Picture an arginine on a loop near the end of a protein chain, carrying a positive charge at the tip of a long side chain that other residues can lie against. That arginine belongs to our target, a Bacteroidales protein with a photosynthesis system II assembly factor Ycf48/Hcf136-like domain.

Here is the target sequence, which may be one domain of the full protein: MPKLITCGNELIRINPAGNKIEYSVTAGRSWSTRYVGSSCGTFIDLLEYGRELIALTSKGVYYSVTQGRTWSSRYISTSFGEFQSLADGGRELLLQTSKGLYYSVTAGRSWSRRS

And here is our starting design, a helical minibinder of 94 residues: SEKELEKFFFKVLKKLAKEYGEEYGKIAKALKILFKEFGMKKFFKDLQKVTKELIKRYGLSEDKINEFIQKVFNEMRENGSEEDKKLLKRILNQ

In silico complex, binder last:
């Protein structure tokens, strides 16, 4: 299940119907489209990390410094098999894939196998 | 300051290269070269490009490059001054 993010007075989520980033200023009672995924691939998971939103997509790891309005690539790879989920481990990000569990102490800029 | 963080980064590369043997010594030397070419901000912000360039230029193992990078950043976080850690966090947008 992709994560629900709280960011200031907004909730932010992935809506897999239409591959969207959505936001709510009504505590989840209604949602508006913020971004429609296309060139970044299919959104899989989302979290807030430091001053950024970090997204896991079918292509890799993307980041936003505009609360999900624009996205830039951070780590693109086809060698991980299937991307599954992204987790905030505090001092590291954790990335579940079909080929194993990976970690990054560089906010997703480099990844090593944990197991 | 950036100059102090650079000095600390190179000190960490040297320390860890001594601890982990010849292949990591090669990785540390190559990282220093690319750091000087890219500059600090570009180097720390685009580590995937750094890794790809190390593989391309020197034939180094991607897995070992990535592992060494994690060790370097963990060392910097554990043993860096508060000023150096703050600057690193800012560069990484953390």
């Amino acid at each position: 299940m992709p994560k629900l993010i709280t960011c200031g007075n907004e909730l932010i989520r992935i809506n897999p119907a239409g591959n969207k980033i959505e936001y709510s200023v009504t505590a989840g009672r209604s949602w508006s489209t913020r971004y429609v995924g296309s060139s970044c691939g299919t959104f899989i998971d989302l979290l807030e990390y430091g001053r950024e939103l970090i997204a896991l997509t079918s292509k890799g790891v993307y980041y936003s410094v505009t609360q999900g309005r624009t996205w830039s690539s951070r780590y693109i790879s086809t060698s991980f098999g299937e991307f599954q989920s992204l987790a905030d481990g505090g001092r590291e990000l954790l990335l579940q894939t079909s080929k194993g569990l990976y970690y990054s102490v560089t906010a997703g800029r480099s990844w090593s196998r944990r197991s | 300051s950036e100059k102090e963080l650079e000095k600390f980064f190179f000190k960490v590369l040297k320390k860890l290269a001594k601890e982990y043997g010849e292949e990591y010594g090669k990785i540390a030397k190559a990282l220093k070269i690319l750091f000087k070419e890219f500059g600090m901000k570009k180097f720390f912000k685009d580590l995937q490009k750094v890794t790809k360039e190390l593989i391309k230029r020197y034939g180094l193992s991607e897995d070992k490059i990535n592992e060494f990078i994690q060790k370097v950043f963990n060392e910097m976080r554990e043993n860096g001054s508060e000023e150096d850690k703050k600057l690193l966090k800012r560069i990484l947008n953390q």

All the structures and binding outcomes you will meet are computational predictions, and none is measured. The arginine is target R109, and the site around it combines loops with stretches of strand. At each step, a script makes one mutation in the binder, and we compare the result with the current lead, which to begin with is the starting design.

## Step 1: L47P

We begin with L47P, and it ranks far lower. Binder L47, in helix 4, rests against target T106 and R109. With proline, the model finds no reliable placement for the binder. Proline shortens the side chain and lacks the backbone NH a helix uses, so both packing and helix may suffer.

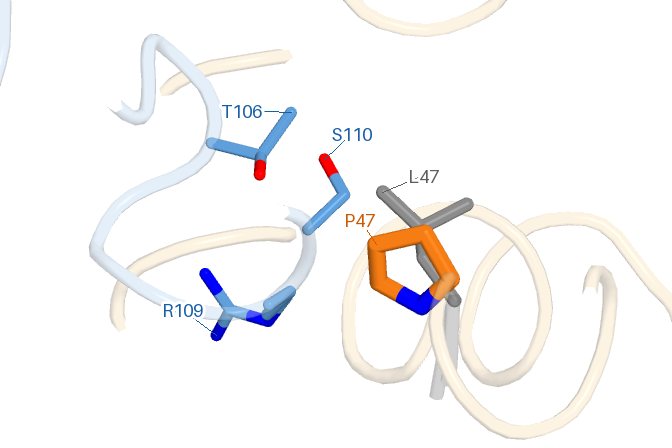
L47P, overlaid on the earlier pose near target T106, R109 and S110, with the old side chain gray, the new one orange and target residues blue. Throughout, dashed lines are the polar contacts of just the one model drawn; the description keeps to bonds found in a majority of the models.

## Step 2: L92M

L92M is predicted to be strongly deleterious. In helix 6, binder L92 lies against target R109 and hydrogen-bonds to it through its own backbone. Methionine is similarly hydrophobic, yet the complex becomes uncertain. Perhaps a flexible, unbranched chain cannot reproduce leucine's fit.

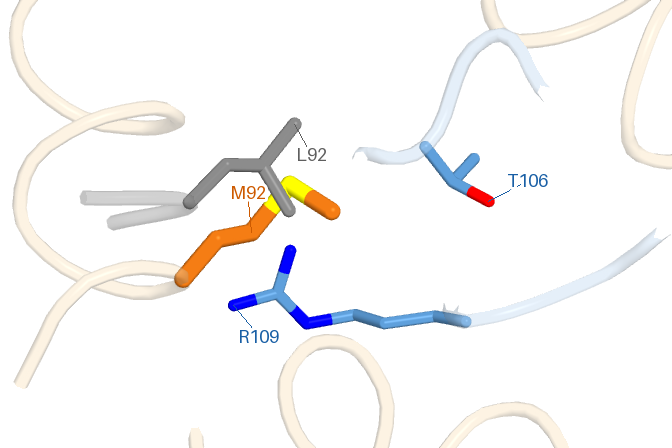
L92M beside target T106 and R109.

## Step 3: L92A

At the same position, L92A also ranks much lower, with no dependable binding mode. Alanine could still offer the backbone hydrogen bond, but it has little to lay against target R109. That suggests the leucine side chain matters in its own right.

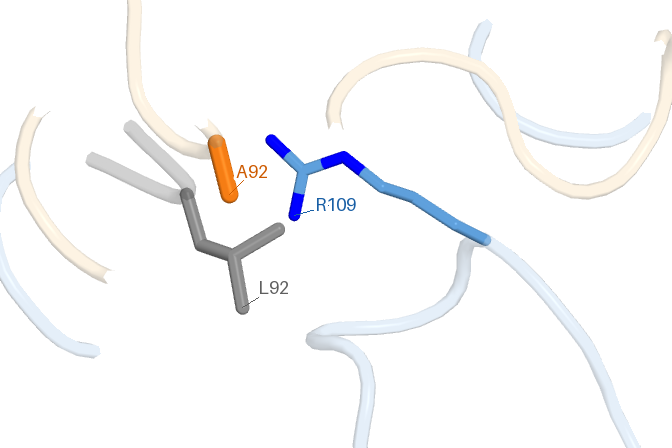
L92A, superimposed on the earlier pose, with target R109.

## Step 4: F73T

F73T is expected to hurt badly. Binder F73, in helix 5, sets its ring against target T106, and with threonine we get no trustworthy complex. A small polar residue probably cannot cover the surface that the ring does.

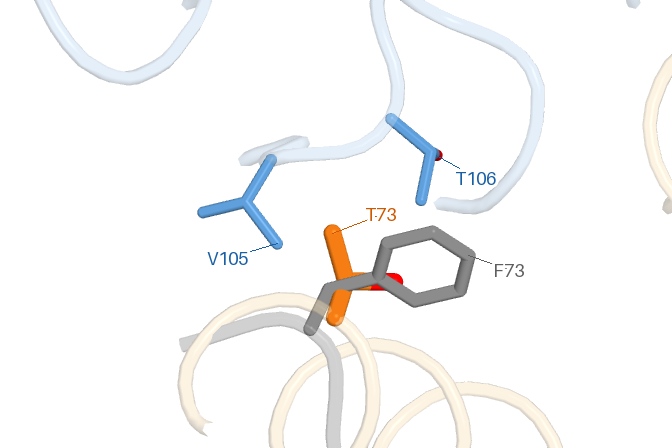
F73T next to target V105 and T106.

## Step 5: F73L

With F73L, the design again ranks far lower, and its placement is unresolved. Leucine keeps the hydrophobic character, so greasiness alone seems insufficient beside target T106. Both substitutions point toward a need for phenylalanine's size or flat shape.

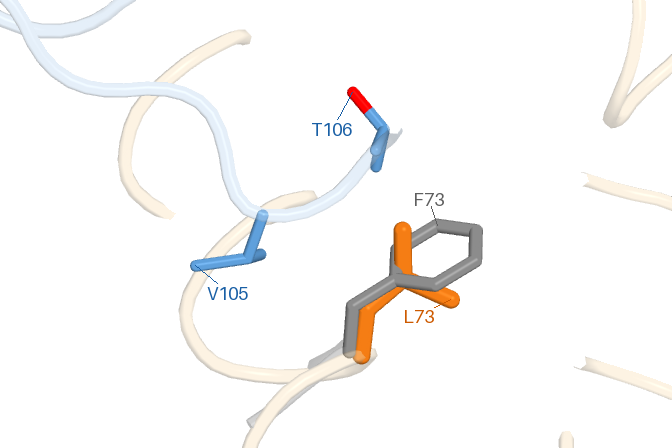
F73L, laid over the earlier pose, with target V105 and T106.

## Step 6: Q48V

Q48V is predicted to be highly deleterious. Binder Q48, in helix 4, leans on target Y75, hydrogen-bonds to the backbone of I76, and makes a backbone-to-backbone bond with R109. Valine yields no convincing complex. It is short and has no polar tip, so it plausibly fails to reach the target strand as glutamine does.

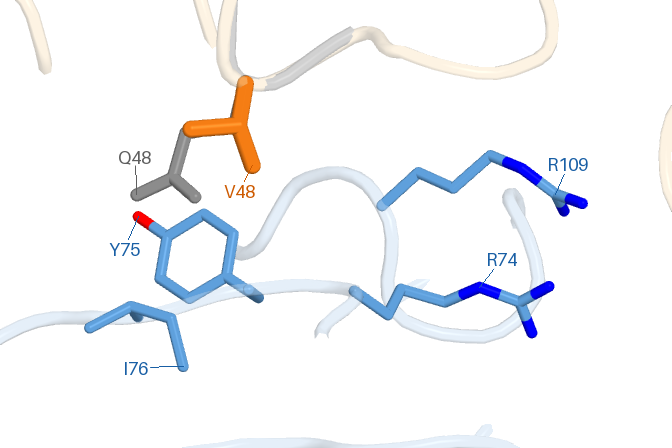
Q48V, overlaid on the earlier pose, with target R74, Y75, I76 and R109.

## Step 7: Q70H

Q70H ranks higher. In helix 5, glutamine touches target Y103, V105 and S112, and hydrogen-bonds to S110 and to the backbones of V105 and S110. Histidine gives up the V105 bond but keeps the rest, extends the packing to S104, S110 and W111, and adds a hydrogen bond to S112.

A flat ring with polar nitrogens seems well matched to this mix of serines and hydrophobic residues. We carry Q70H forward in the current lead.

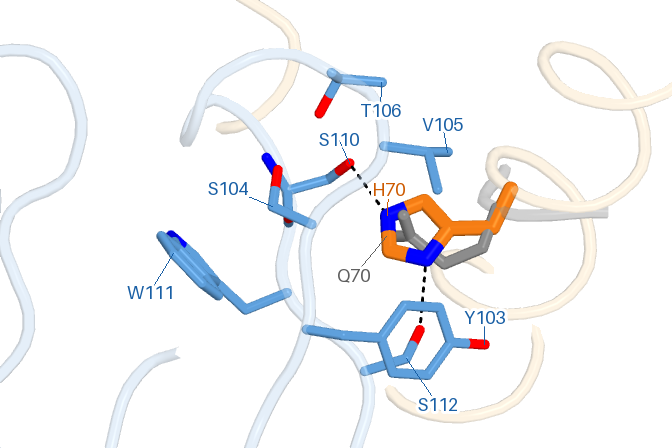
Q70H among target Y103, S104, V105, T106, S110, W111 and S112.

## Step 8: K45D

K45D is expected to hurt. Binder K45, in helix 3, hydrogen-bonds through its backbone to target R109. Aspartate keeps that bond and adds a salt bridge, which sounds attractive. Elsewhere, though, binder R77 loses its packing and hydrogen bond with target R91 and bonds to the V105 backbone instead. That shift may outweigh the new charge pair.

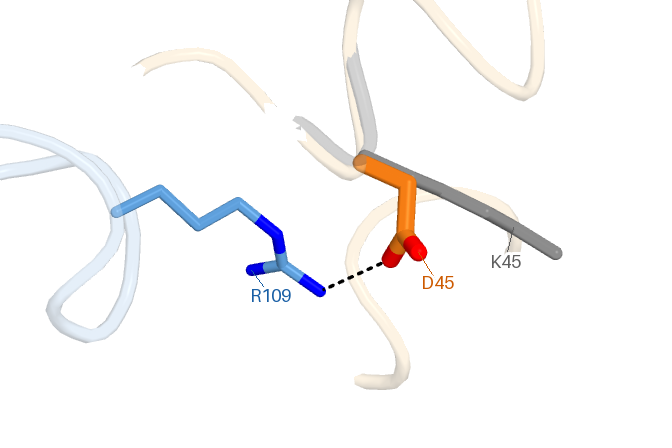
K45D facing target R109.

## Step 9: L47I

L47I ranks far below the current lead, with no credible docking. Isoleucine has the same atoms as leucine but branches closer to the backbone. Taken with proline, this suggests that the fit against target T106 and R109, or the helix supporting it, depends on leucine's particular shape.

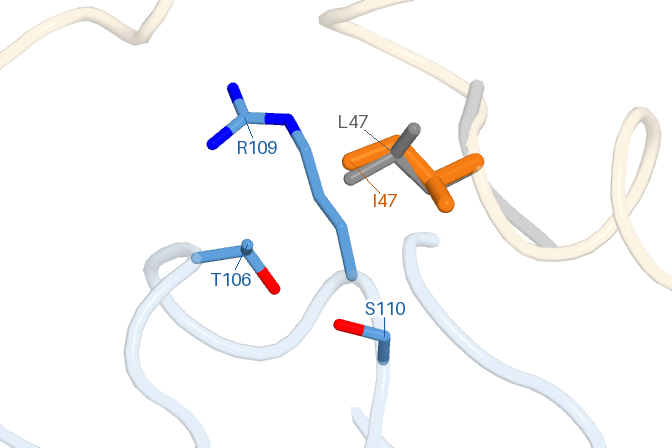
L47I, superimposed on the earlier pose, with target T106, R109 and S110.

## Step 10: Q94V

Q94V is predicted to be beneficial. The binder's last residue sits in a loop, where glutamine rests on target Y49. Valine only grazes Y49, G50, R51 and A107, so its own contacts hardly explain the gain. Binder N93 now packs against target R51, however, and binder R77 against target V105, so the benefit may be indirect. Q94V joins Q70H in the current lead.

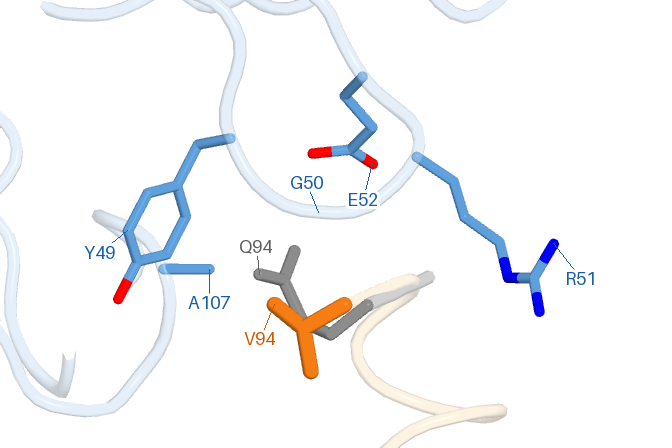
Q94V near target Y49, G50, R51, E52 and A107.

## Step 11: E62W

E62W is expected to help. The glutamate in helix 5 scarcely reaches target Y75, whereas tryptophan settles against target F80, Y102 and W111. A broad aromatic ring is a natural partner for this cluster and probably buries surface the glutamate leaves unused.

Binder L47 also gains packing on target S110, while binder N66 loses its hydrogen bond to the target's W111 backbone. We keep E62W alongside Q70H/Q94V.

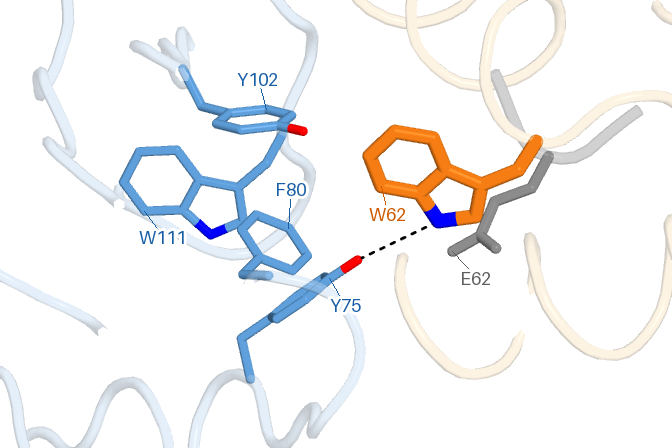
E62W with target Y75, F80, Y102 and W111.

## Step 12: N66L

For N66L, the ranking is much lower. Binder N66, a turn along the helix from W62, lies against target W111 and hydrogen-bonds through its backbone to S112. Leucine merely brushes S110, W111 and S112.

Notice that the losses spread: binder W62 comes off target Y102 and W111, and binder Q48 loses its backbone bond to target R109. The compact, polar asparagine may allow a close approach that leucine disrupts.

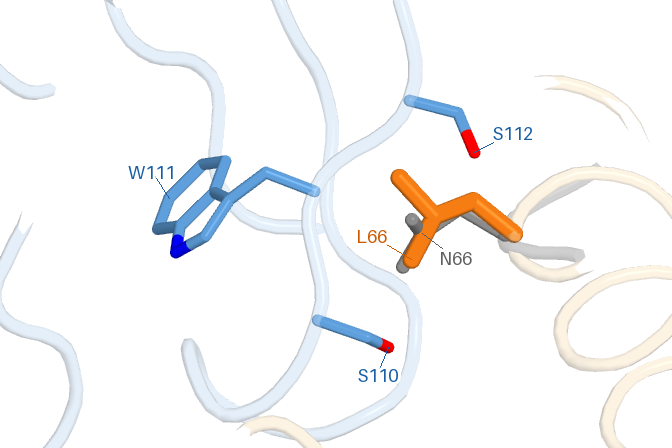
N66L alongside target S110, W111 and S112.

## Step 13: Q48Y

Q48Y is predicted to be strongly deleterious. Tyrosine preserves glutamine's contacts with target Y75, I76 and R109 and adds packing on I76, so the local picture does not explain the result.

Farther away, binder N66 regains its bond to the target's W111 backbone, but binder L47 leaves target S110 and binder E78 loses its salt bridge with target R91. The bulkier ring may nudge the whole binder.

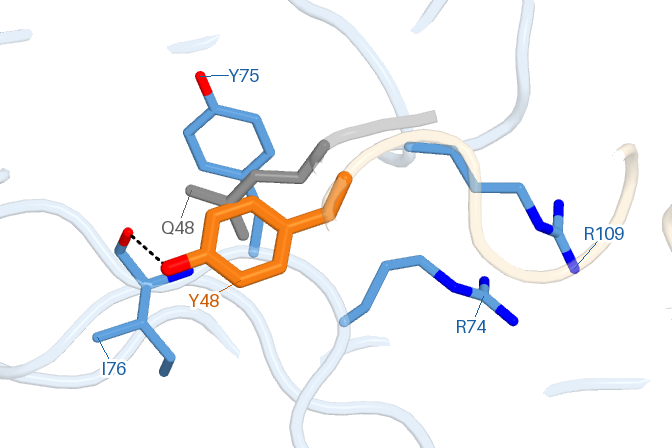
Q48Y with target R74, Y75, I76 and R109.

## Step 14: R90E

R90E is predicted to be neutral, so the current lead stays. Binder position 90, in helix 6, only skims target R51 with either side chain. Reversing a charge near an arginine looks useful, but the two are probably too loosely associated for it to matter.

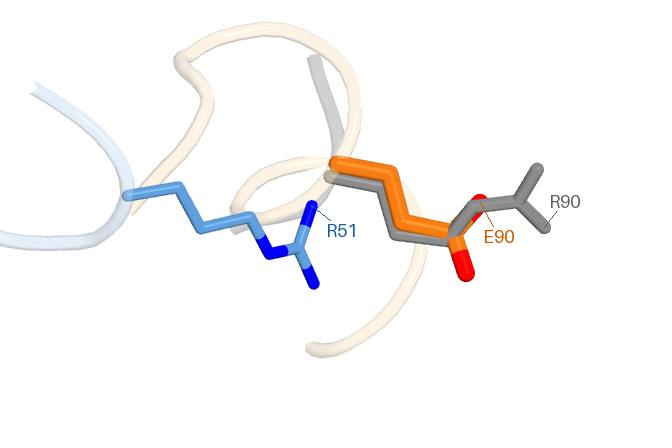
R90E near target R51.

## Step 15: R77V

R77V ranks far lower. Binder R77, in helix 5, lies against target R91 and hydrogen-bonds to its backbone, despite their like charges. Valine makes no lasting target contact, presumably for lack of reach and a hydrogen-bonding tip.

Elsewhere, binder Q48 gains packing on target I76, and binder N66 trades its bond with target S112 for one to the W111 backbone.

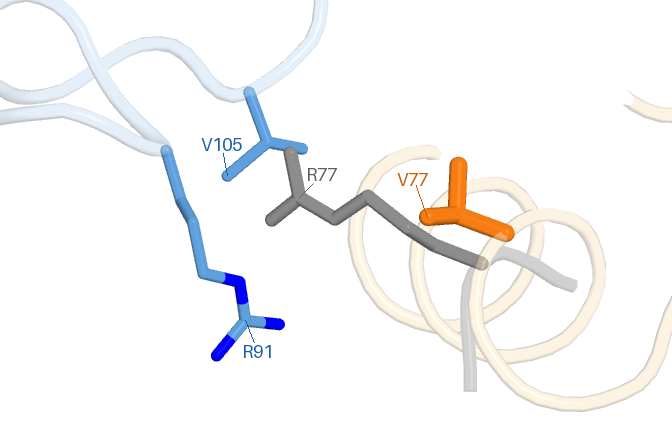
R77V with target R91 and V105.

## Step 16: K45S

K45S ranks about level with the current lead, and we leave it behind. By now, binder K45 has only a glancing contact with target R109, and serine has the same. The long, charged side chain appears to contribute little here.

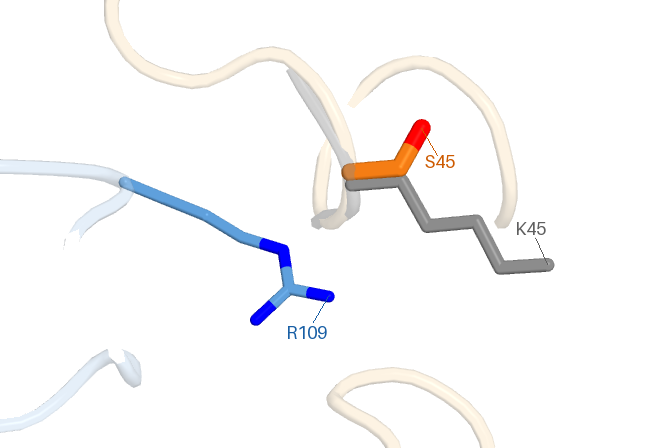
K45S near target R109.

## Step 17: R77Q

R77Q is expected to hurt, though less than valine. Glutamine is polar and fairly long, yet it too holds no steady contact with the target, and neighbouring binder E78 loses its salt bridge to target R91. Arginine's extra reach seems to matter more than relief from like-charge repulsion.

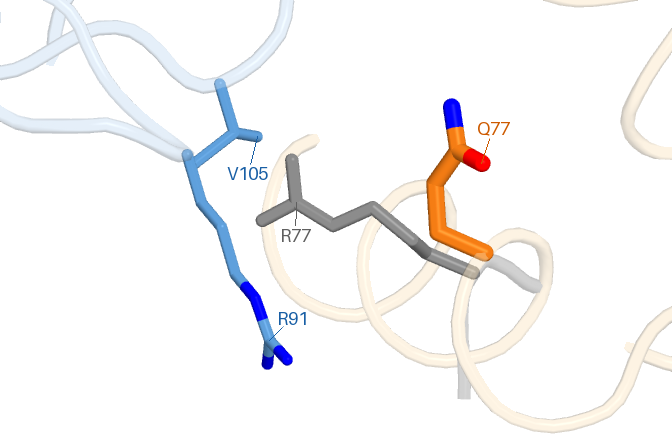
R77Q with target R91 and V105.

## Step 18: K45E

For K45E, the predicted effect is neutral, and the current lead is unchanged. Like lysine, glutamate makes only passing contact with target R109, and no salt bridge forms. Neither acidic residue tried here brings a predicted gain, although aspartate was tested on an earlier lead.

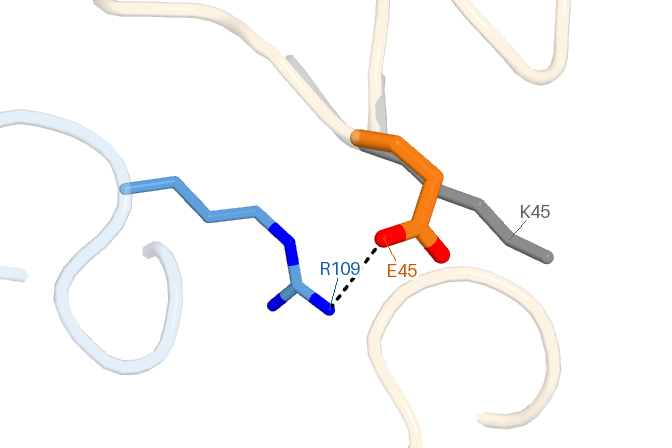
K45E near target R109.

## Step 19: L92K

L92K ranks much lower, and the model cannot place the binder reliably. Lysine puts a positive charge where leucine lies against target R109, which may add repulsion. But uncharged methionine and alanine fare badly too, so the likelier common cause is the loss of leucine's branched hydrophobic shape.

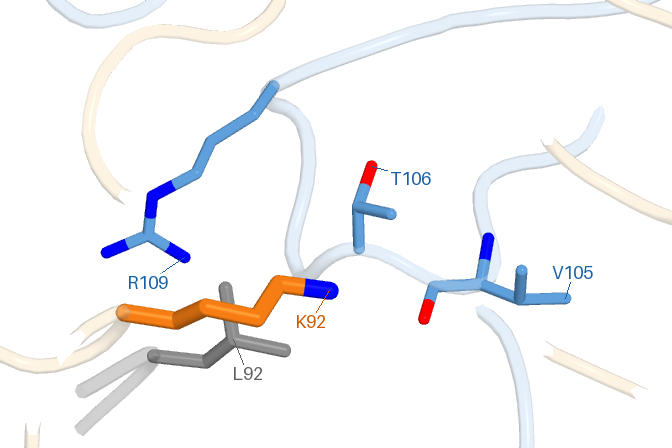
L92K, laid over the earlier pose, with target V105, T106 and R109.

## What this target wants

The best design overall is E62W/Q70H/Q94V. It ranks far higher than the start, and its interface is predicted with confidence.

Its sequence is: SEKELEKFFFKVLKKLAKEYGEEYGKIAKALKILFKEFGMKKFFKDLQKVTKELIKRYGLSWDKINEFIHKVFNEMRENGSEEDKKLLKRILNV

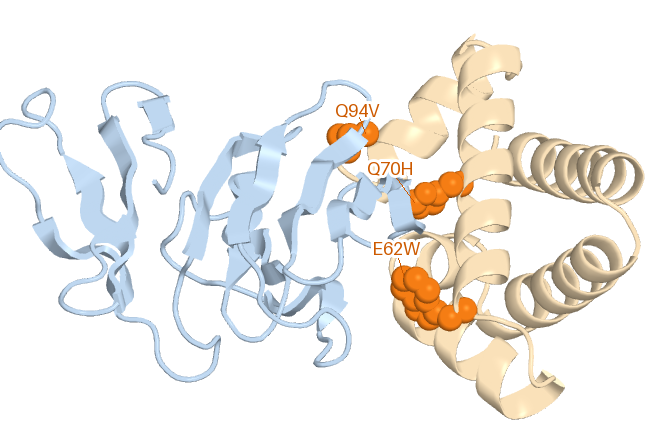
The whole final complex, with the target pale blue, the binder pale orange and the side chains that differ from the start as orange spheres.

So what do the predictions favor? Around target T106 and R109, they favor closely fitted hydrophobic residues: leucine at binder positions 47 and 92, and phenylalanine at 73. They favor tryptophan at 62 against the target's aromatic cluster, and histidine at 70, where one ring can both pack and hydrogen-bond.

They also favor keeping the binder's polar anchors: Q48 at the target's I76 backbone, N66 against target W111, and R77 at target R91. Binder E78 pairs with that same arginine, binder E67 bonds through its backbone to target S112, and binder N93 engages target R51 and E52, though these three go untested. At the tail, valine is preferred to glutamine, and it rests on target Y49 in the final model.

The predictions argue against even conservative swaps at the hydrophobic anchors, against valine or tyrosine at 48, against leucine at 66, and against shortening R77. They give no reward for acidic residues at binder positions 45 and 90, near the target's arginines. And when a mutation adds a contact, check what the rest of the interface gives up.